Reading a minibinder's interface with a probable thymidylate kinase

The target is a probable thymidylate kinase from an unclassified member of Candidatus Micrarchaeota, and the sequence shown may be one domain of the protein. The site is a mostly helical surface where nonpolar side chains lie among charged and polar ones. The binder is a 63-residue minibinder. All structures and effects of sequence changes here are computed, not measured.

Target sequence: MPLVVFEGIDGCGKKTQILKLTRLLNSHNFSFSLYKYPARKTPLLHSHLSGKISLDSRTLFFLFSLDILAEQENIRADLAKGKTVILDRYILSTIAYSSSNPSFADAKKIALSLNFIPPDKIFLLDVPPAISQKRKALQKKLDTYEANLPLLSATRKNYLSLCKERFLCKNWVRIDAGRKKEEVFKEIAKHFK

Starting binder: MDERLKKILEEAKKEMKKYGIDPKELEEAVESGASLSKILRILQGKLYEVLKIVKKLADYFIS

In silico complex, binder last:
């Protein structure tokens, strides 16, 4: 199971679960690589995410897509070396956060045309937006996306749609990430024996 | 490669030359009929800061 993706709305606990997974892989001497998106290597995208400029939704969709597209050959090379490649978000995030410009349907169509490497497994860490918002508020790191419950709800709905249709990957695993972090990890760890 | 993309890429090459950036890699990719994804990777390292070109590519990409 070489290419593994973690997805979910902000505050779903991806960072904690990925950290637990990397510790497990290290303890068994499995070689892995970790990629995180957005990578923020594009100056315009970095400036937007830092709050220094405001970019429209079409430009953001393009820049998020390019951020991922630019690393496809690095991912392919790591997979060819026999490494497990772990992605903290992938093109599924770019699609899931798209509702109107581009629409969710158009975002899917565009993403398919770019031939992204299909994941072997996608873990969807599914939480109600209210739980996500509470978690980030306790960390005093609530941002525009986390404060916008309609956006988080629409994004969650889009993630569930991608999961149901097995978009880009036949092996979606939806996990109730509102549970305790140890219970969530037990479910994830089943797939790495 | 369609004519809309060709026009955007010609403008991108002009911006590269204006700032002393060698457009050779982009010219070779266009001549060889390279894929959209390869062309976008070449541009990412060279002109992605020029907002005008980025917006034109975004409009093409999403259309």
């Amino acid at each position: 199971m070489p290419l593994v993706v973690f997805e979910g709305i902000d505050g779903c606990g991806k960072k904690t679960q990925i950290l637990k997974l990397t510790r497990l892989l290290n303890s068994h001497n499995f070689s892995f690589s970790l990629y995180k998106y957005p990578a923020r290597k594009t100056p315009l995208l970095h400036s937007h995410l830092s709050g220094k400029i405001s970019l429209d939704s079409r430009t953001l969709f393009f820049l998020f897509s390019l951020d991922i597209l630019a690393e496809q050959e690095n991912i392919r090379a790591d997979l060819a070396k026999g490494k497990t490649v772990i992605l903290d978000r992938y093109i599924l995030s770019t699609i899931a956060y798209s509702s109107s410009n581009p629409s969710f349907a158009d975002a899917k169509k565009i993403a398919l045309s770019l031939n992204f490497i299909p994941p072997d497994k996608i873990f969807l860490l599914d939480v109600p937006p209210a739980i996500s918002q509470k978690r980030k508020a306790l960390q005093k790191k609530l941002d525009t996306y986390e404060a916008n419950l309609p956006l988080l709800s629409a994004t969650r709905k889009n993630y569930l749609s991608l999961c149901k249709e097995r978009f880009l990957c036949k092996n979606w695993v939806r996990i109730d990430a509102g549970r305790k972090k140890e219970e969530v990890f037990k479910e994830i760890a089943k797939h790495f024996k | 490669m369609d004519e809309r993309l060709k026009k955007i890429l010609e403008e991108a090459k002009k911006e590269m030359k204006k700032y002393g950036i060698d457009p050779k890699e982009l010219e070779e990719a266009v001549e060889s009929g390279a894929s959209l994804s390869k062309i976008l990777r070449i541009l990412q390292g060279k002109l992605y800061e020029v907002l005008k070109i980025v917006k034109k590519l975004a409009d093409y990409f999403i259309s």

The binder meets the site mainly through its third and fourth helices and its tail. Each round edits the reference, meaning the best design so far, and is compared with it. All edits are in the binder.

Q: Where does the Leu57Ile/Ala58Val variant stand relative to the reference in predicted binding?

A: Behind it. Both original residues sit in helix 4 against target Phe62, and the variant cannot be placed with confidence. Isoleucine and valine branch close to the backbone, which may suit this helix poorly, though either edit could be responsible.

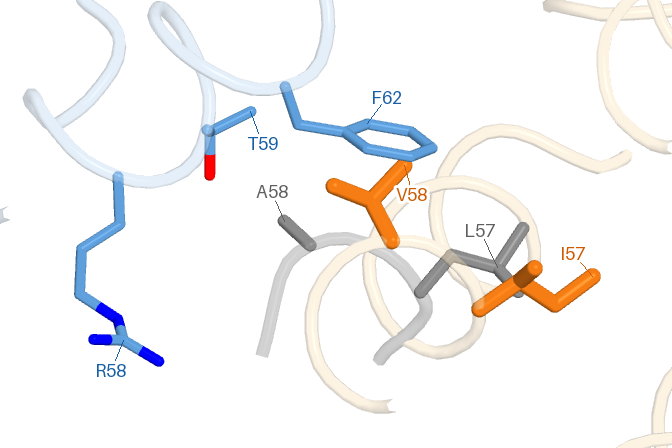
Leu57Ile/Ala58Val laid onto the reference pose near target Arg58, Thr59 and Phe62, with old side chains gray, new ones orange and target residues blue. Dashes in these pictures mark polar contacts in a single prediction; the text follows the consensus of the predictions, so the two can differ.

Q: Would dropping Lys55Glu/Asp59Asn from the panel mean missing a better predicted binder?

A: No, predicted binding declines. In helix 4, binder Lys55 only grazes target Asp56 and Thr59, while binder Asp59 forms a salt bridge with target Arg58. No reliable pose emerges. Neutralizing the bridge or putting an acid near target Asp56 could each do harm.

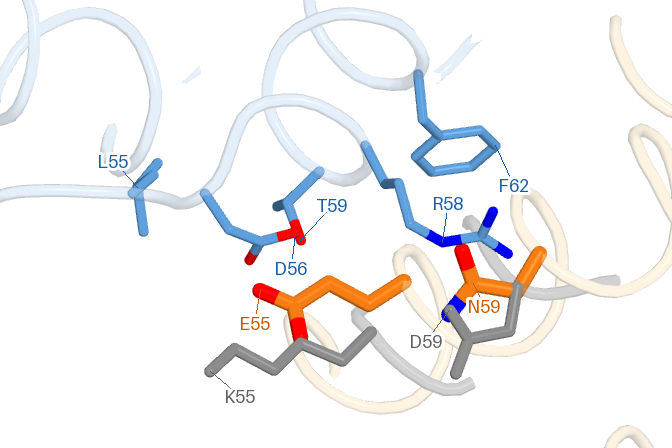
Lys55Glu/Asp59Asn laid onto the reference pose near target Asp56, Arg58 and Thr59.

Q: Is predicted binding lower or higher after Lys55Glu/Ala58Val?

A: Lower. Binder Asp59 is retained this time, yet the pose is again uncertain. Valine may crowd target Phe62 where alanine fits, or glutamate may repel target Asp56.

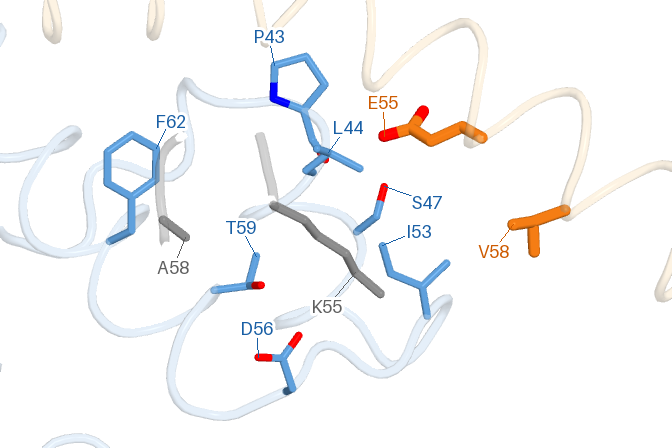
Lys55Glu/Ala58Val laid onto the reference pose near target Asp56, Thr59 and Phe62.

Q: Does the Leu40Met/Ile62Val variant gain or lose predicted affinity compared with the reference?

A: It gains, and becomes the reference. In helix 3, Met40 keeps the leucine's contacts with target Leu66 and Leu69 and also reaches target Phe62, plausibly because it is longer and more flexible. In the tail, Val62 still meets target Arg58, Pro102 and Ile110 but leaves target Phe61.

Elsewhere, binder Leu36 picks up target Leu69, binder Tyr48 gains target Leu44 and a hydrogen bond to target Ser47, and binder Val54 loses target Leu63. Neither edit can take sole credit.

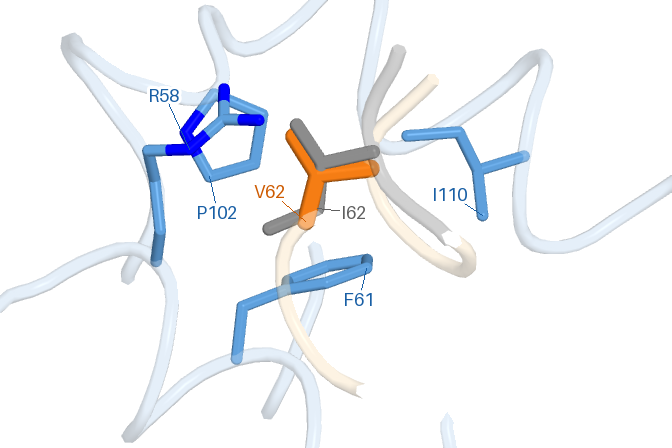
Ile62Val with target Arg58, Phe61, Pro102 and Ile110.

Q: Could you tell me whether Leu51Pro loses or gains predicted affinity?

A: It gains a great deal and joins the reference. Binder Leu51 rests on target Leu44, whereas proline has no steady target contact. Binder Leu47 now meets target Phe62, and binder Val62 gains target Phe61 and a backbone hydrogen bond with target Arg58, although the bond from Tyr48 to target Ser47 goes. Proline often suits the start of a helix, so it may set helix 4 in a better position.

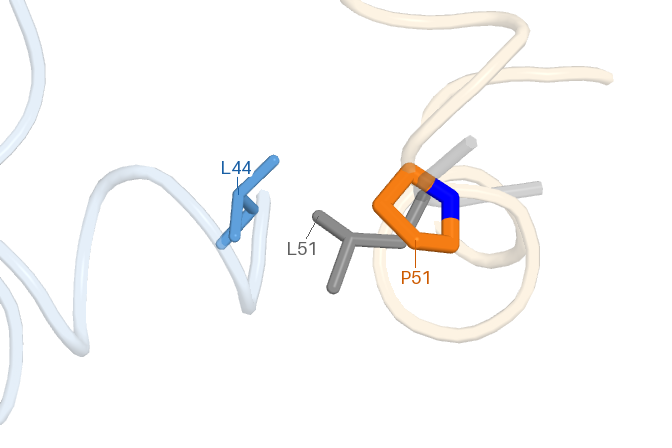
Leu51Pro with target Leu44.

Q: In which direction does Gln44Tyr/Val62Gln push predicted binding?

A: Sharply downward. Binder Gln44, in helix 3, lies against target Lys41, Thr42 and Leu66 and hydrogen-bonds to Thr42. Tyrosine may be too bulky there, and glutamine at 62 may be too polar for target Phe61, Pro102 and Ile110. Without a trustworthy pose, both remain guesses.

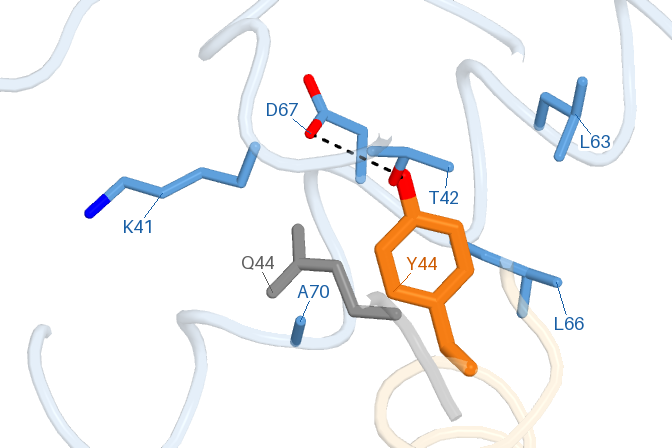
Gln44Tyr with target Lys41, Thr42, Leu66 and Asp67.

Q: Where does Leu57Ile alone stand against the reference in predicted binding?

A: Far behind. Isoleucine still touches target Phe62, but binder Val62 loses its backbone hydrogen bond with target Arg58. Binder Arg41 also moves away from the like charge of target Lys41, with no net benefit. The two side chains are isomers, so shape probably matters here.

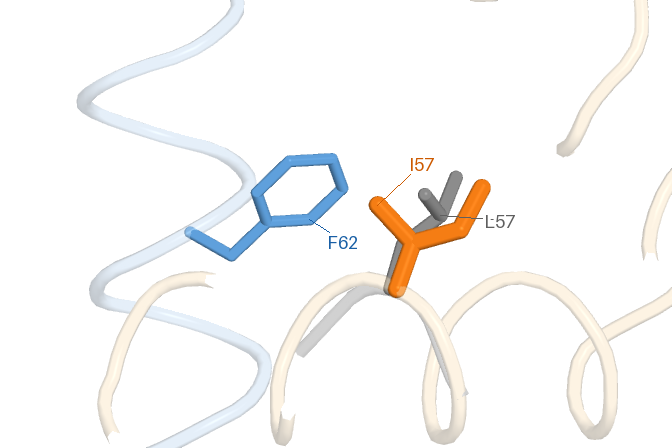
Leu57Ile with target Phe62.

Q: Would leaving out Leu36Ile/Val62Trp mean missing a better predicted binder?

A: No, predicted binding falls steeply. Binder Leu36, in helix 3, brushes target Leu114, while isoleucine makes no lasting contact. Trp62 keeps target Arg58, Pro102 and Ile110 and adds Asn101, but loses target Phe61 and the backbone hydrogen bond. The large ring may displace the tail, though its effect is not isolated.

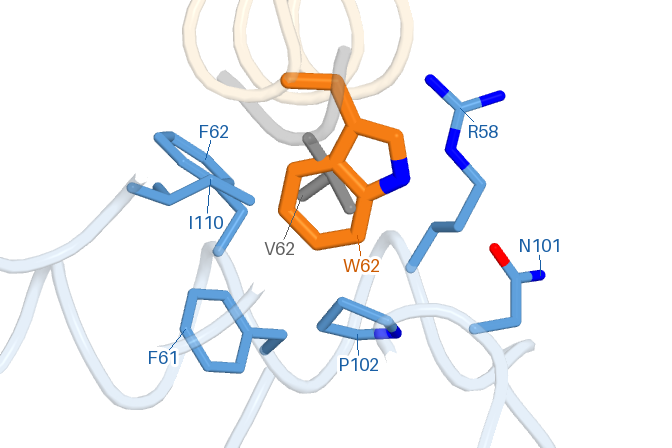
Val62Trp with target Arg58, Phe61, Asn101, Pro102 and Ile110.

Q: Is predicted binding lower or higher after Phe61Thr?

A: Much lower. Binder Phe61, at the end of helix 4, spans target Phe62 and Leu114. The threonine variant finds no dependable placement, probably because a small polar side chain cannot cover that nonpolar surface.

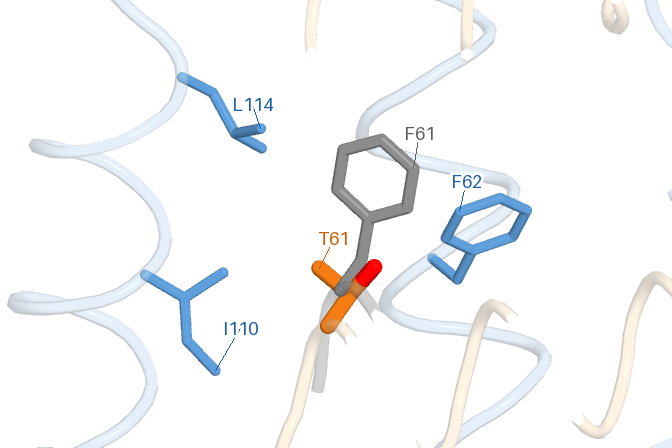
Phe61Thr with target Phe62, Ile110 and Leu114.

Q: Does Gln44Leu gain or lose predicted affinity compared with the reference?

A: It loses heavily, and its pose is unresolved. Leucine is close to glutamine in size but cannot make the side-chain hydrogen bond to target Thr42. Together with the tyrosine variant, this suggests that the position needs a slender polar group.

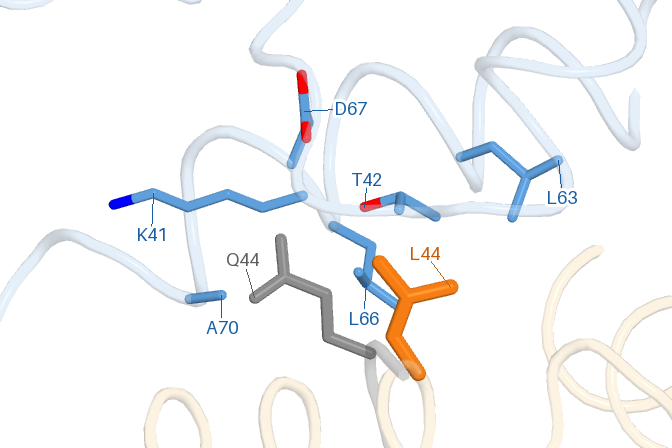
Gln44Leu laid onto the reference pose near target Lys41, Thr42, Leu66 and Asp67.

Q: Could you tell me whether Arg41His/Leu47Tyr loses or gains predicted affinity?

A: It suffers a large loss. In helix 3, binder Arg41 lies on target Ala70 and hydrogen-bonds to its backbone, despite nearby target Lys41. Histidine may lack the reach, and tyrosine may overfill the place of Leu47 against target Phe62. The uncertain pose leaves both possibilities open.

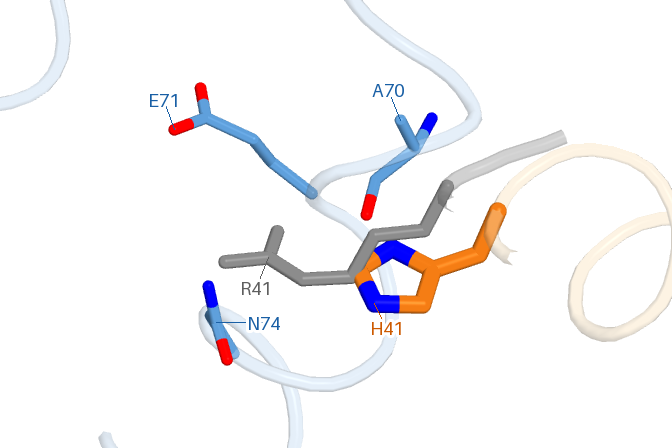
Arg41His with target Ala70, Glu71 and Asn74.

Q: In which direction does Arg41His/Ala58Leu push predicted binding?

A: Far downward, with no convincing pose. The arginine that bonds to target Ala70 is again removed, and leucine adds bulk where binder Ala58 meets target Phe62. Both larger residues tried at 58 appear in losing pairs, which suggests limited room without establishing it.

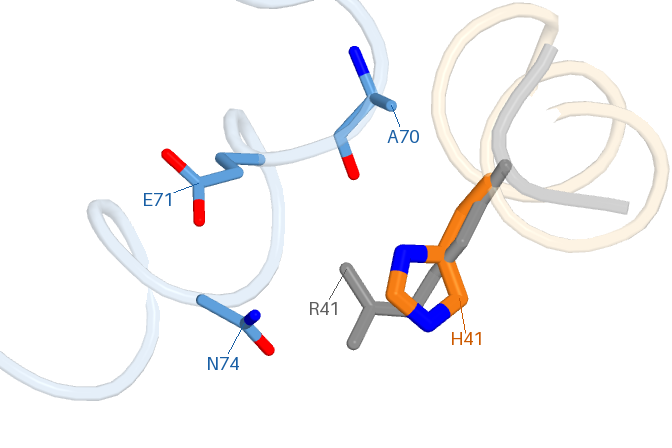
Arg41His beside target Ala70, Glu71 and Asn74.

Q: Where does the Val54Ser variant stand in predicted binding?

A: Well behind the reference. Binder Val54, in helix 4, sits against target Leu44, while serine only skims target Leu44 and Phe62. Lost nonpolar packing is the likely cost. Binder Arg41 again draws away from target Lys41 without rescuing the design.

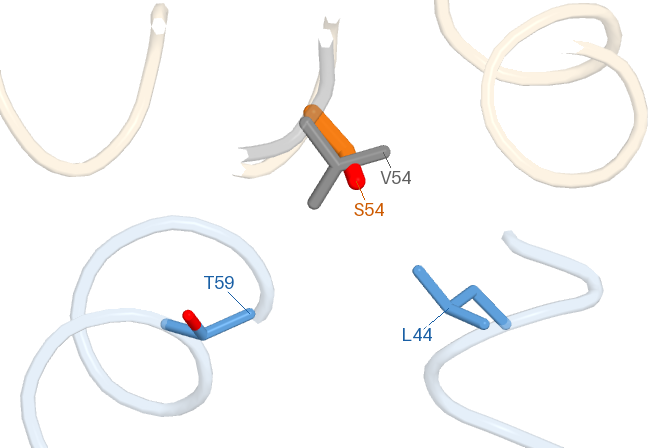
Val54Ser with target Leu44 and Thr59.

Q: Would dropping Leu47Pro/Tyr48Asp mean missing a better predicted binder?

A: No, predicted binding is much weaker, and the placement is doubtful. Binder Leu47 and Tyr48 cover target Phe62 and Leu44, respectively. Proline this late in helix 3 could disrupt it, and aspartate offers a charge to a nonpolar partner.

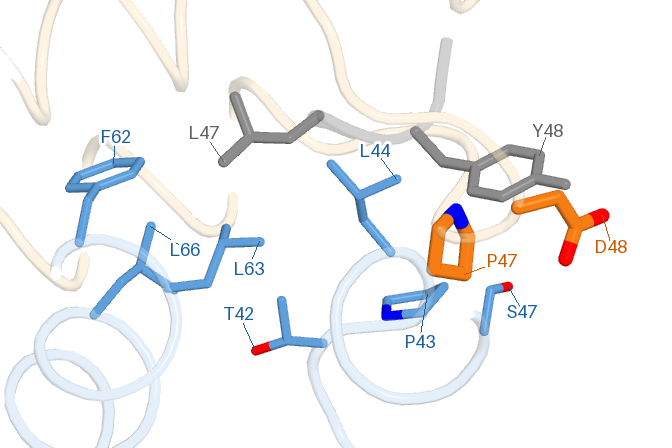
Leu47Pro/Tyr48Asp laid onto the reference pose near target Pro43, Leu44 and Phe62.

Q: Is predicted binding lower or higher after Leu47Ile?

A: Lower. Both side chains contact target Phe62, so the contacts do not explain the decline. As at position 57, leucine's shape may fit the helix or the ring better.

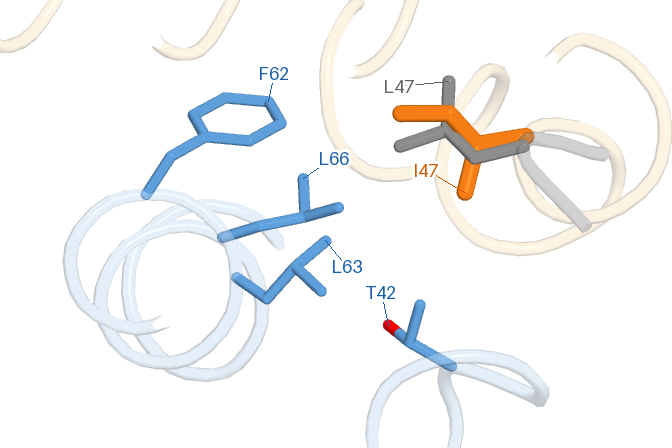
Leu47Ile with target Thr42, Phe62, Leu63 and Leu66.

Q: Does Ser37Trp/Val62Phe gain or lose predicted affinity compared with the reference?

A: It loses a lot. Binder Ser37, in helix 3, hydrogen-bonds to the backbone of target Leu69 and touches target Glu73, while Val62 nestles by target Pro102 and Ile110. Rings could crowd either spot, but no clear pose is available to show which.

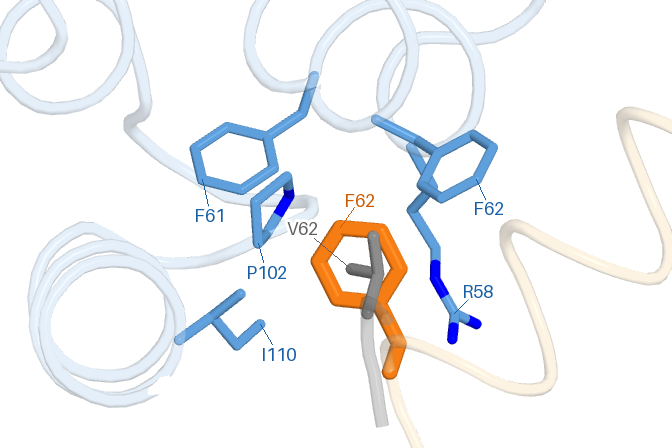
Val62Phe with target Arg58, Phe61, Pro102 and Ile110.

Q: Could you tell me whether Glu49Gln/Val50Ile loses or gains predicted affinity?

A: It gains, and becomes the reference. These positions, at the end of helix 3 and in the following loop, have no steady target contact before or after. Binder Phe61, however, now also reaches target Leu69. The benefit seems indirect, perhaps through the lost charge or a better-packed turn, and belongs to the pair.

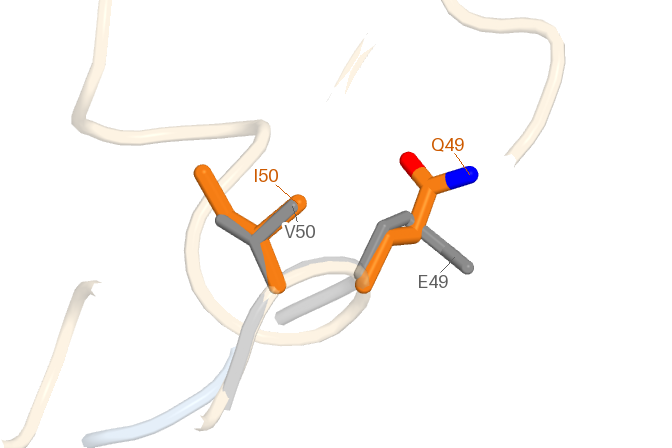
Glu49Gln/Val50Ile, with no target residue close enough to be drawn.

Q: In which direction does Ser37Tyr/Val62Ser push predicted binding?

A: Steeply downward, leaving no credible pose. Binder Ser37 now hydrogen-bonds to the backbone at target Leu69, Gln72 and Glu73, a close approach that tyrosine probably cannot make. Serine at 62 also offers little nonpolar surface to target Phe61, Pro102 and Ile110. Either change could account for the fall.

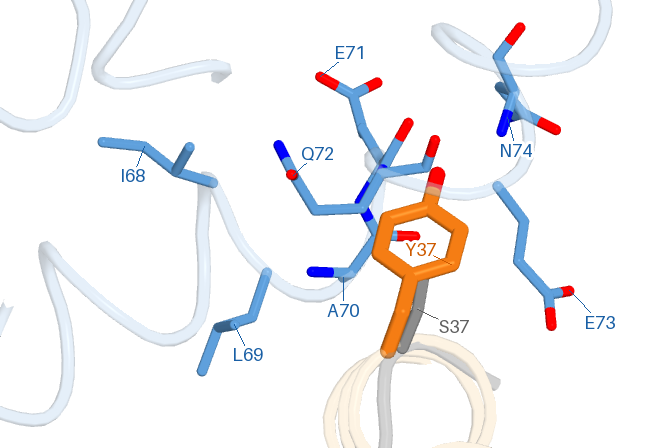
Ser37Tyr laid onto the reference pose near target Leu69, Gln72 and Glu73.

The best design overall carries Leu40Met/Glu49Gln/Val50Ile/Leu51Pro/Ile62Val. It has a confidently modelled interface and is predicted to bind far better than the start.

Final binder: MDERLKKILEEAKKEMKKYGIDPKELEEAVESGASLSKIMRILQGKLYQIPKIVKKLADYFVS

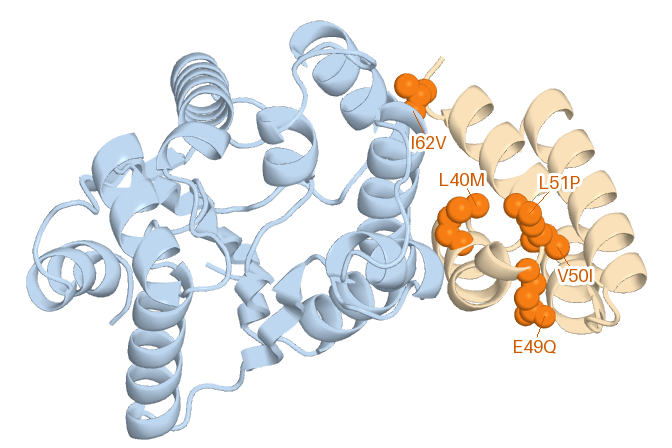
The whole final complex, with the target pale blue, the binder pale orange and side chains that differ from the start as orange spheres.

The predictions favor close nonpolar packing around target Phe62, Leu44, Leu66 and Leu69. On the binder, that means leucine at 47 and 57, valine at 54 and phenylalanine at 61, each supported by a single edit. Paired edits are consistent with methionine at 40, tyrosine at 48, alanine at 58 and a compact nonpolar residue at 62.

Around this patch, the predictions favor binder Gln44, which ends up hydrogen-bonding to target Thr42 and Asp67. Less directly, they support keeping binder Ser37 and Arg41 against the target backbone and binder Asp59 opposite target Arg58. Proline at 51 is strongly favored despite having no steady contact, and the neighboring Gln49 and Ile50 help as a pair.

The changes to avoid, on these predictions, are isoleucine at 47 or 57, small polar residues at 54 or 61, leucine at 44, and probably extra bulk at 37, 58 or 62.